The target was a MutT/nudix family protein from Parvularculaceae.

Target sequence: MTREQGPIAAVGGVVFKGDDILLIQRARPPFVGHWSIPGGKIAYGEAMETALKREIAEETGVDVQVLGLINVFEALPEEASDRHFLLVDYACRYIGGTVRAADDAADAEFVPLNEALSRLSWDKTRLAIQGALPFRRQMS

Starting minibinder sequence: NEEAERIIAEVRARKEKFKAQGEEPLAAMAQEILEVVEANPEDENIEEEYEDMIIMMLRIKAFSSQ

Predicted structure:
């Protein structure tokens, strides 16, 4: 029996390098070939921005500055599942590192905005990218 | 194992909910998750891996109200 008393929290990052956006492609089932933004679960005791920087570096080799919070998506428990998720998305700026796919990704690359939107399968990631756009031109 | 069996039941319920809502693409994604879990019944990390799979599916899910 685990101590799961709170929601499972994960972070995602819309990472800008100029006008380009960092995407990753999944290499393994499920959803092989699916493109998404980098991210992952927050470890117990880990600050959200620390988790985000760690996940982006692990998945892509990229270092980032966090620009600001885009949105929090919440998935509440339901009859078929008692799981509770919080998905926290941040806008970020590239500050270093050579982009490369990690072990579990088939590819990672910066792509222009329109190409990013065309590669993404579903609306929620597109909405995160759209919500990130005001941060693209902000001073640090 | 018990974790895999609980996960399988949960994913089947999610798939049926998506079907009932007319969300066929999400039902197909739930089916992909189900197949991975069923293929790996002895995976020690299946609970953690399932959480990651659900997070991916939730990021894909359209803003449908229900």

Every structure and binding outcome described here was predicted computationally rather than measured.

The E51F+F63M mutant was predicted to bind about as well as the starting design, which served as the first baseline. In the binder's third helix, Glu51 had rested against target Ile8 and formed a salt bridge with target Lys41. Phe51 gave up the charge pair but still touched both residues and also reached target Arg83 and Phe85, so added packing may have offset the loss. In the binder's tail, Met63 lost the packing of Phe63 against target Lys124 and Leu127. Neither swap was kept.

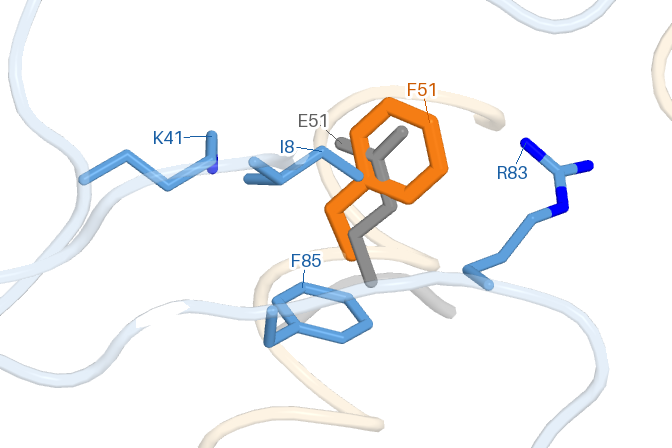
E51F is shown with the old side chain in gray, the new one in orange, and target Ile8, Lys41, Arg83 and Phe85 in blue. The close-ups each come from a single predicted structure, whose polar contacts are dashed; the discussion ignores those that don't recur across predictions.

The binder with L58M+R59S was a comparable hit to the baseline in the predictions. Binder Met58 stayed on target Ala75 and Phe85, as expected of a similar hydrophobic side chain. Binder Ser59 lost the arginine's salt bridge to target Asp89 and its packing against Leu87, but made a backbone hydrogen bond to target Thr125. Gains and losses may have balanced, and the baseline was unchanged.

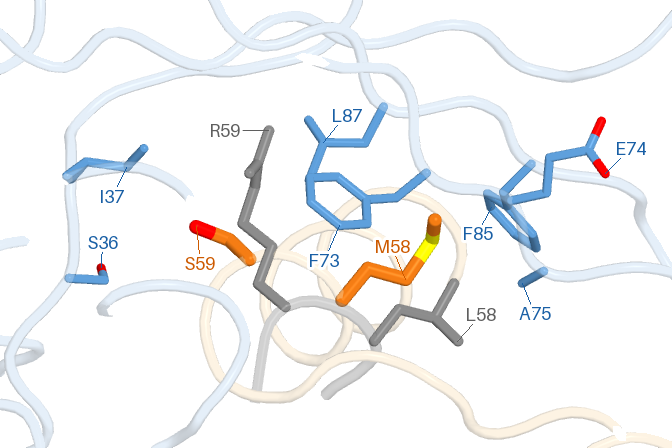
L58M+R59S is shown with target Ser36, Ile37, Phe73, Glu74, Ala75, Phe85 and Leu87.

Carrying A62G, the binder was predicted to bind more strongly than the baseline. Alanine and glycine alike only grazed target Lys124, so local contacts did not explain the gain. The position lay just past the third helix, where glycine's backbone freedom may have let the tail settle more favorably. Farther away, binder Glu10 shifted from target Ser81 toward Asp82. This mutant became the baseline.

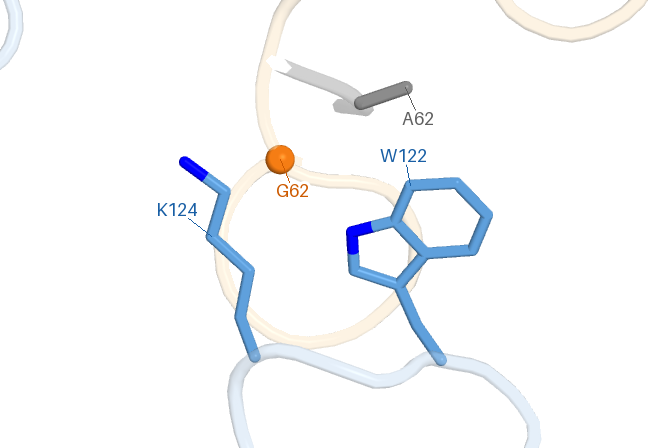
A62G is shown near target Trp122 and Lys124, with the old binder overlaid on the new pose.

The modelled complex with the binder bearing Y50F was about as tight as the baseline complex. Either ring, projecting from the third helix, lay against target Arg83, which suggested that the tyrosine hydroxyl added little. The swap was not retained.

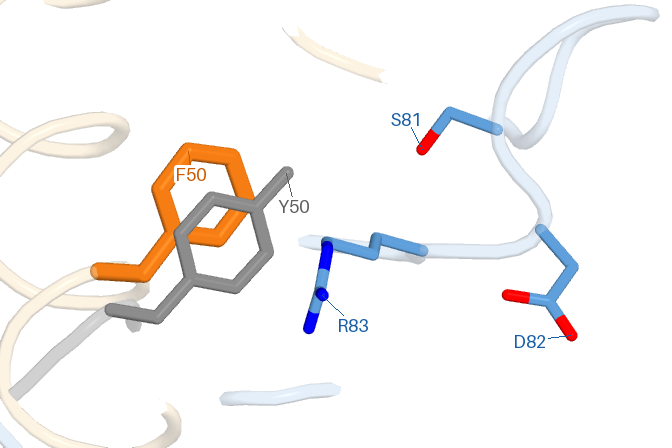
Y50F is shown beside target Ser81, Asp82 and Arg83.

The Y50A mutant also differed little from the baseline in predicted binding. Removing the ring ended this position's contact with target Arg83, but the pose shifted, and binder Ile7 and Glu10 came to lie against that arginine. The first helix may thus have compensated for the missing ring. The baseline kept Tyr50.

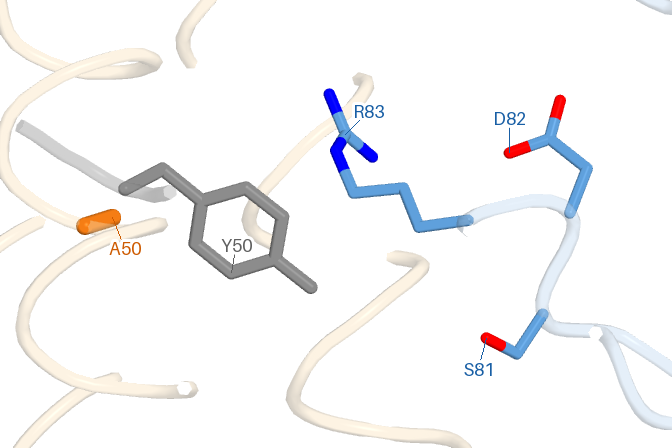
Y50A is shown beside target Ser81, Asp82 and Arg83.

The binder with P25K+E47D was a stronger predicted hit than the baseline. In its second helix, Pro25 had made no lasting contact, whereas Lys25 lay against target Trp122. A lysine's long chain and positive charge both suit an aromatic ring. In the binder's third helix, the shorter Asp47 preserved the salt bridge to target Arg83, while Arg59 gained a main-chain hydrogen bond with target Thr125. The tryptophan contact was a plausible contributor, but neither swap was tested alone. Both were carried forward.

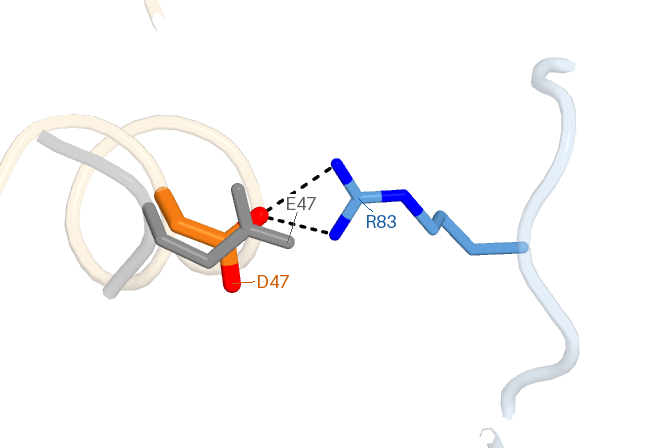
E47D is shown with target Arg83.

Carrying R6H+R59L, the binder was expected to be far weaker than the baseline. Binder His6, in the first helix, scarcely reached target Asp82. Binder Leu59 touched target Gly39 and Leu87 but lost both the salt bridge to Asp89 and the backbone bond to Thr125, and the binder's hold on target Lys41 also diminished. Since the earlier serine mutant had tolerated losing the salt bridge while bonding to Thr125, the combined losses may have mattered more than charge alone. The mutant was discarded.

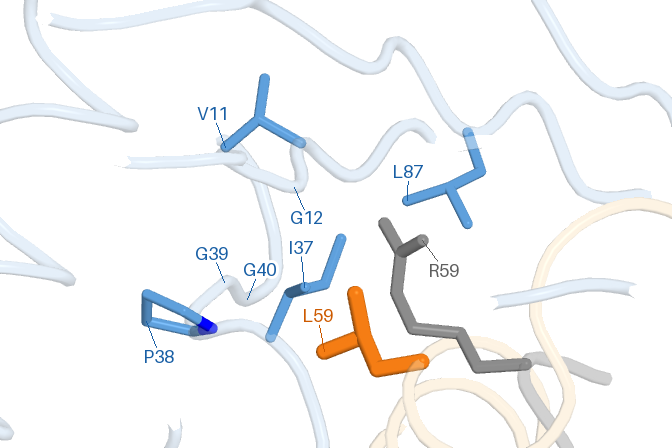
R59L is shown among target Val11, Gly12, Ile37, Pro38, Gly39, Gly40 and Leu87.

The complex with the binder bearing E32D+F63Y was predicted to be looser than the baseline complex. Binder Asp32, in the second helix, kept the hydrogen bond to the backbone of target Phe31. The ring at binder position 63 moved from target Phe73 to Glu74, and binder Arg59 came away from target Leu87. The added hydroxyl may have suited this hydrophobic patch poorly, although the swaps were not separated. Both were dropped.

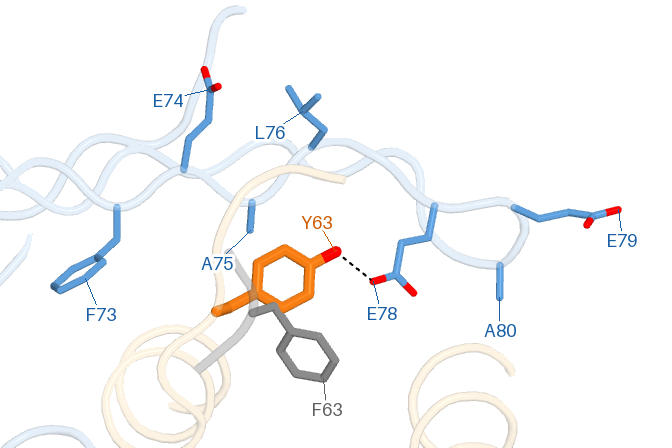
F63Y is shown with target Phe73, Glu74, Ala75, Leu76, Glu78, Glu79 and Ala80.

The I54M+M57F mutant was a stronger binder than the baseline in the predictions. Both swaps lay in the third helix. Binder Met54 retained the isoleucine's contacts with target Ser81 and Phe85 and extended to Ala80, against which binder Phe57 now placed a ring instead of a methionine. Together, the flexible chain and broad ring may have covered this target loop more fully. The pair entered the baseline.

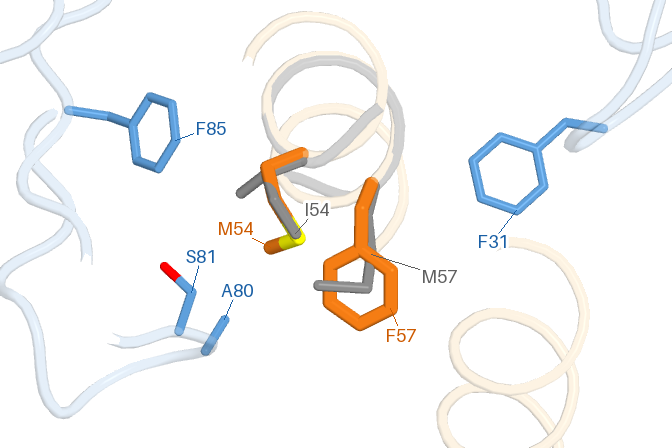
I54M+M57F is shown with target Phe31, Ala80, Ser81 and Phe85.

The binder with E51L was computed to be a far weaker hit than the baseline. Binder Glu51 had touched target Ile8 and bridged the positive charges of Lys41 and Arg83. Leu51 found no stable partner, and the binder adopted a different pose. Phenylalanine had been tolerated here in an earlier background, so leucine may have failed by offering neither the charge nor a ring's broad packing surface. Glu51 was retained.

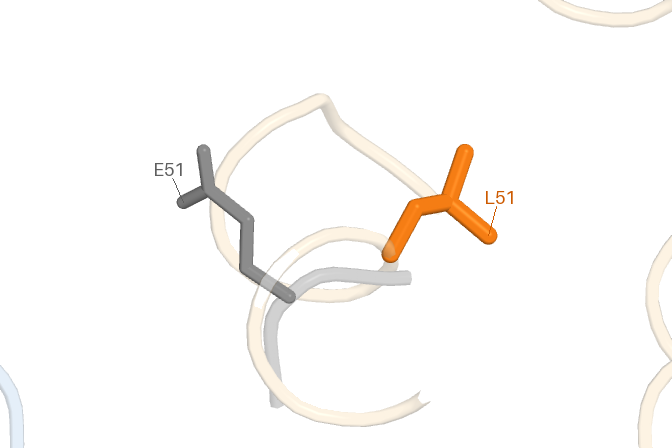
E51L is shown with the old binder overlaid on the new pose and no target residue near enough to draw.

Carrying G62K, the binder was predicted to be much weaker than the baseline. Binder Gly62 had only brushed target Glu79 and Lys124, and Lys62 only brushed target Asp123, so direct contacts again explained little. With glycine favored over both alanine and lysine, the likeliest inference was that this loop benefited from flexibility or minimal bulk. The swap was rejected.

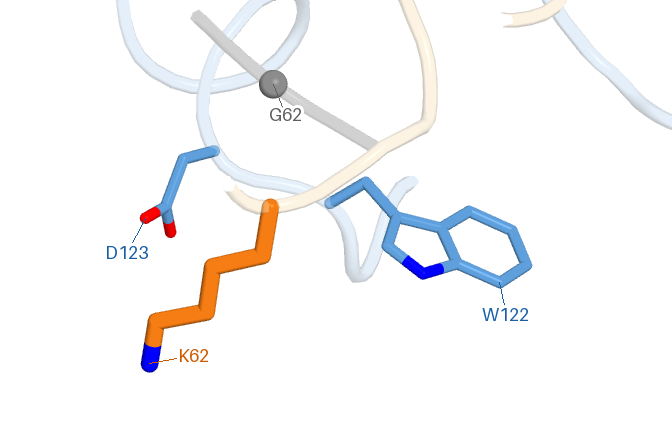
G62K is shown near target Trp122 and Asp123, with the old binder overlaid on the new pose.

The complex with the binder bearing E32L+Y50Q was expected to be far looser than the baseline complex. The binder could not be placed reliably, leaving its new contacts unknown. Leucine could not have supplied the side-chain hydrogen bond from binder Glu32 to the backbone of target Phe31, and glutamine lacked the ring that binder Tyr50 laid against target Arg83. The earlier tolerance of Y50A cast suspicion on E32L without isolating it. Neither swap was kept.

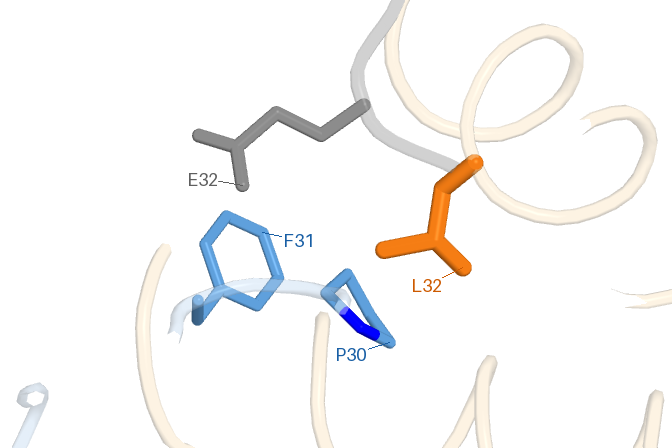
E32L is shown with target Pro30 and Phe31.

The M29Y mutant was essentially level with the baseline in predicted binding. From the binder's second helix, Tyr29 maintained the methionine's contact with target Phe31 and also reached Trp122. A ring suited these aromatic neighbors, but the extra contact brought no clear benefit, and Met29 stayed.

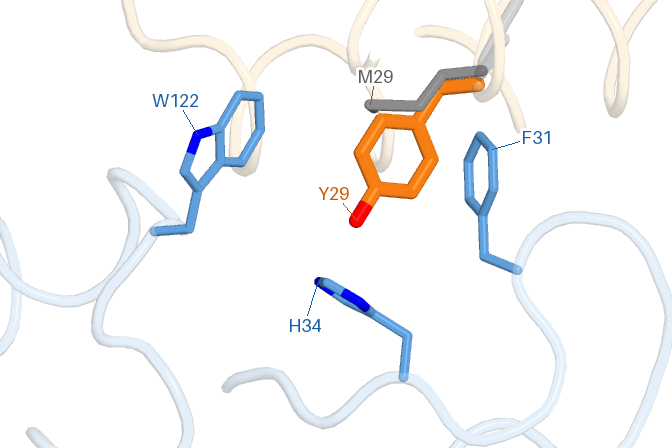
M29Y is shown with target Phe31, His34 and Trp122.

The binder with K61A was a much weaker predicted hit than the baseline. At the end of its third helix, Lys61 had formed a salt bridge with target Glu79 and lain across Ala80. Alanine did neither and merely skimmed target Lys124, while binder Arg14 lost its hydrogen bond to the backbone of target Glu78. The lysine probably helped secure this acidic target loop, and it was retained.

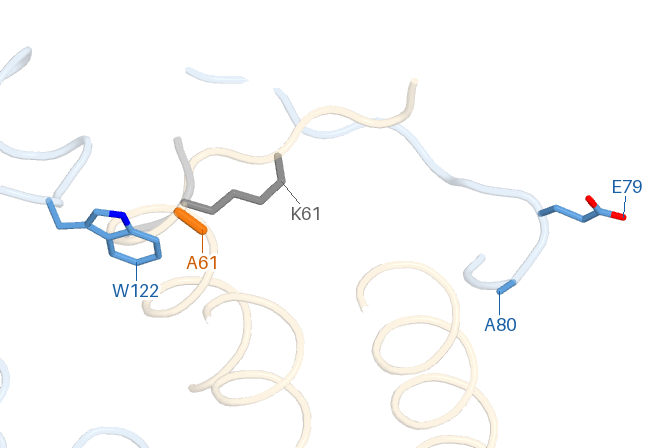
K61A is shown with target Glu79, Ala80 and Trp122.

Carrying M29H, the binder was modelled as weaker than the baseline. Binder His29 touched target Phe31 and Trp122, just as tyrosine had, so its partners did not explain the difference. The smaller, more polar imidazole may have matched this aromatic surface less well than methionine or tyrosine. The swap was set aside.

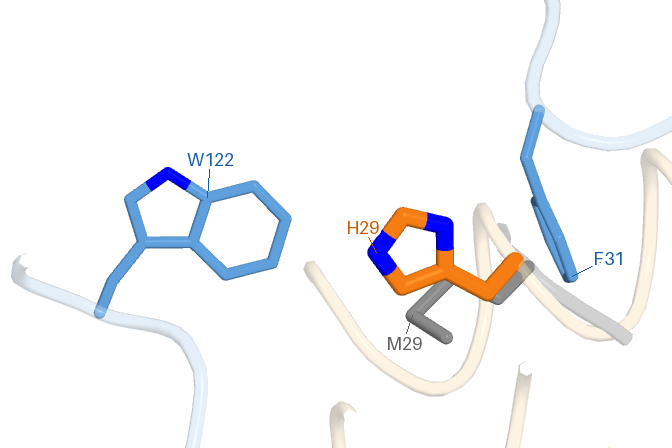
M29H is shown with target Phe31 and Trp122.

The predicted complex with the binder bearing I7L+D52N was about as tight as the baseline complex. Binder position 7, in the first helix, remained at the fringe of target Arg83. In the third helix, binder Asn52 lost the aspartate's salt bridge to target Lys41, perhaps at little cost because binder Glu51 still paired with that lysine. The baseline was left as it stood.

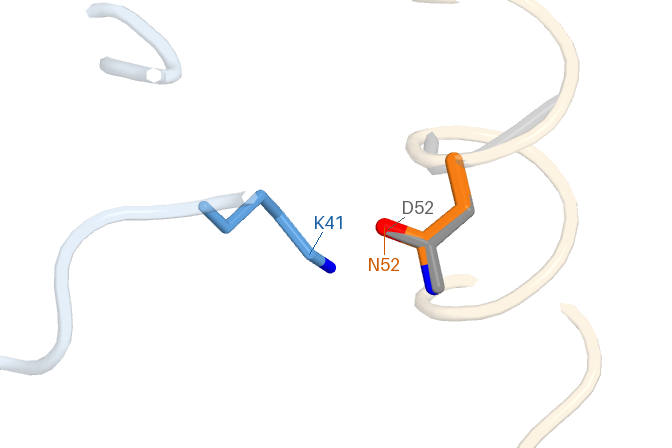
D52N is shown with target Lys41.

The E51D+M56P mutant was predicted to be a far weaker binder than the baseline. The shorter binder Asp51 kept the salt bridge to target Arg83 but no longer reached Lys41. Binder Pro56 stayed against target Arg26 and Pro30 but lost Phe31, and a proline could also have distorted the third helix by interrupting its backbone hydrogen bonds. Either swap could have been responsible, and both were discarded.

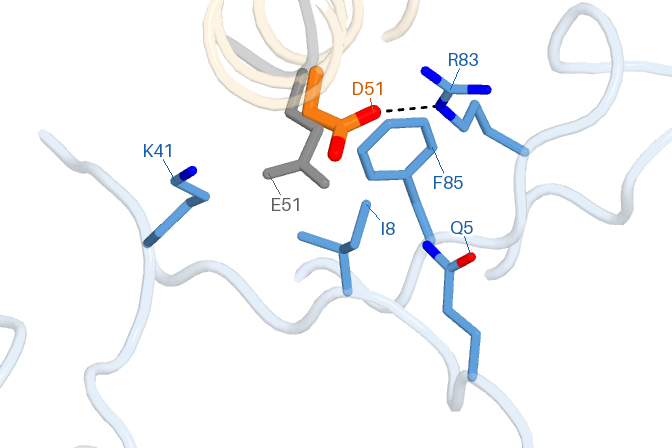
E51D is shown with target Gln5, Ile8, Lys41, Arg83 and Phe85.

The binder with I60T+Q66L was computed to be a weaker hit than the baseline. In its third helix, Thr60 preserved the isoleucine's contacts with target Trp122, Asp123 and Lys124 and added hydrogen bonds to His34 and Asp123. At the binder's terminus, Leu66 lost the glutamine's contact with target Phe73. The new bonds may not have repaid the cost of removing water from a hydroxyl, or the loss may have come from the tail. Neither swap was adopted.

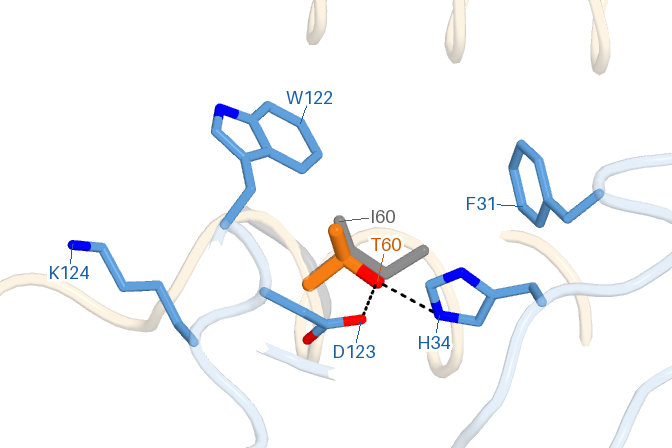
I60T is shown with target Phe31, His34, Trp122, Asp123 and Lys124.

Carrying R59H, the binder was expected to bind more weakly than the baseline. Binder His59 still touched target Leu87, but a hydrogen bond replaced the salt bridge to Asp89, and the contacts with target Ile37 and Thr125 disappeared. Like leucine, and unlike the tolerated serine, histidine provided neither the salt bridge nor the Thr125 bond, which may explain the decline. Arg59 was retained.

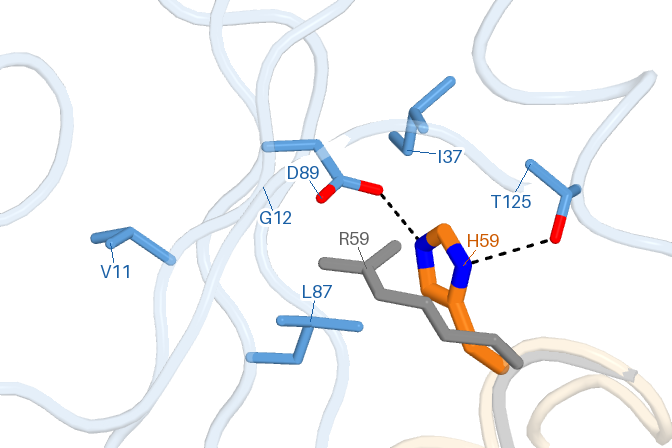
R59H is shown with target Val11, Gly12, Ile37, Leu87, Asp89 and Thr125.

The best design overall carried P25K+E47D+I54M+M57F+A62G. It was predicted to bind far better than the starting design, and its interface was modelled with confidence.

Final sequence: NEEAERIIAEVRARKEKFKAQGEEKLAAMAQEILEVVEANPEDENIDEEYEDMMIMFLRIKGFSSQ

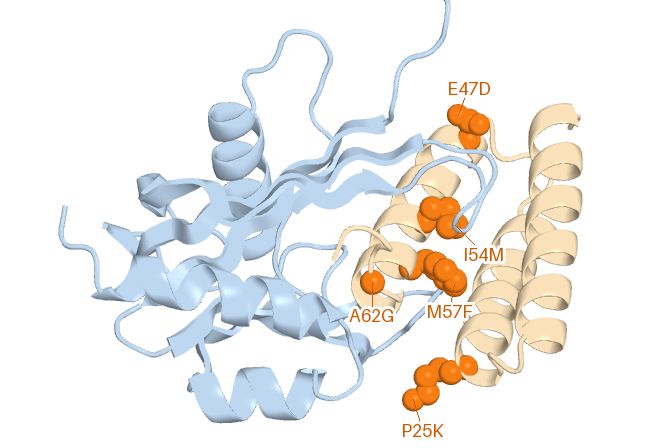
The final complex is shown with the target in pale blue, the binder in pale orange, and side chains that differ from the start as orange spheres.

Taken together, the predictions favored a binder whose third helix combined hydrophobic packing with well-placed charges. Binder Met54, Ile55, Phe57 and Leu58 covered the target surface around Ala75, Ala80, Phe85 and Leu87. Around them, binder Glu51 paired with target Lys41 and Arg83, binder Arg59 with target Asp89, and binder Lys61 with target Glu79. On the binder's second helix, the favored arrangement placed Lys25 against target Trp122, methionine or tyrosine at position 29 against target Phe31, and Glu32 at that phenylalanine's backbone. Glycine was preferred at binder position 62, whereas position 50 accepted phenylalanine or alanine and position 52 appeared not to need its charge.

The predictions disfavored leucine at binder position 51, histidine at 29 or 59, alanine at 61, and alanine or lysine at 62. With less certainty, because these swaps came in pairs, they also argued against leucine at 32 or 59, a shorter acid at 51, proline within the third helix, and more polar side chains at 60 and 63.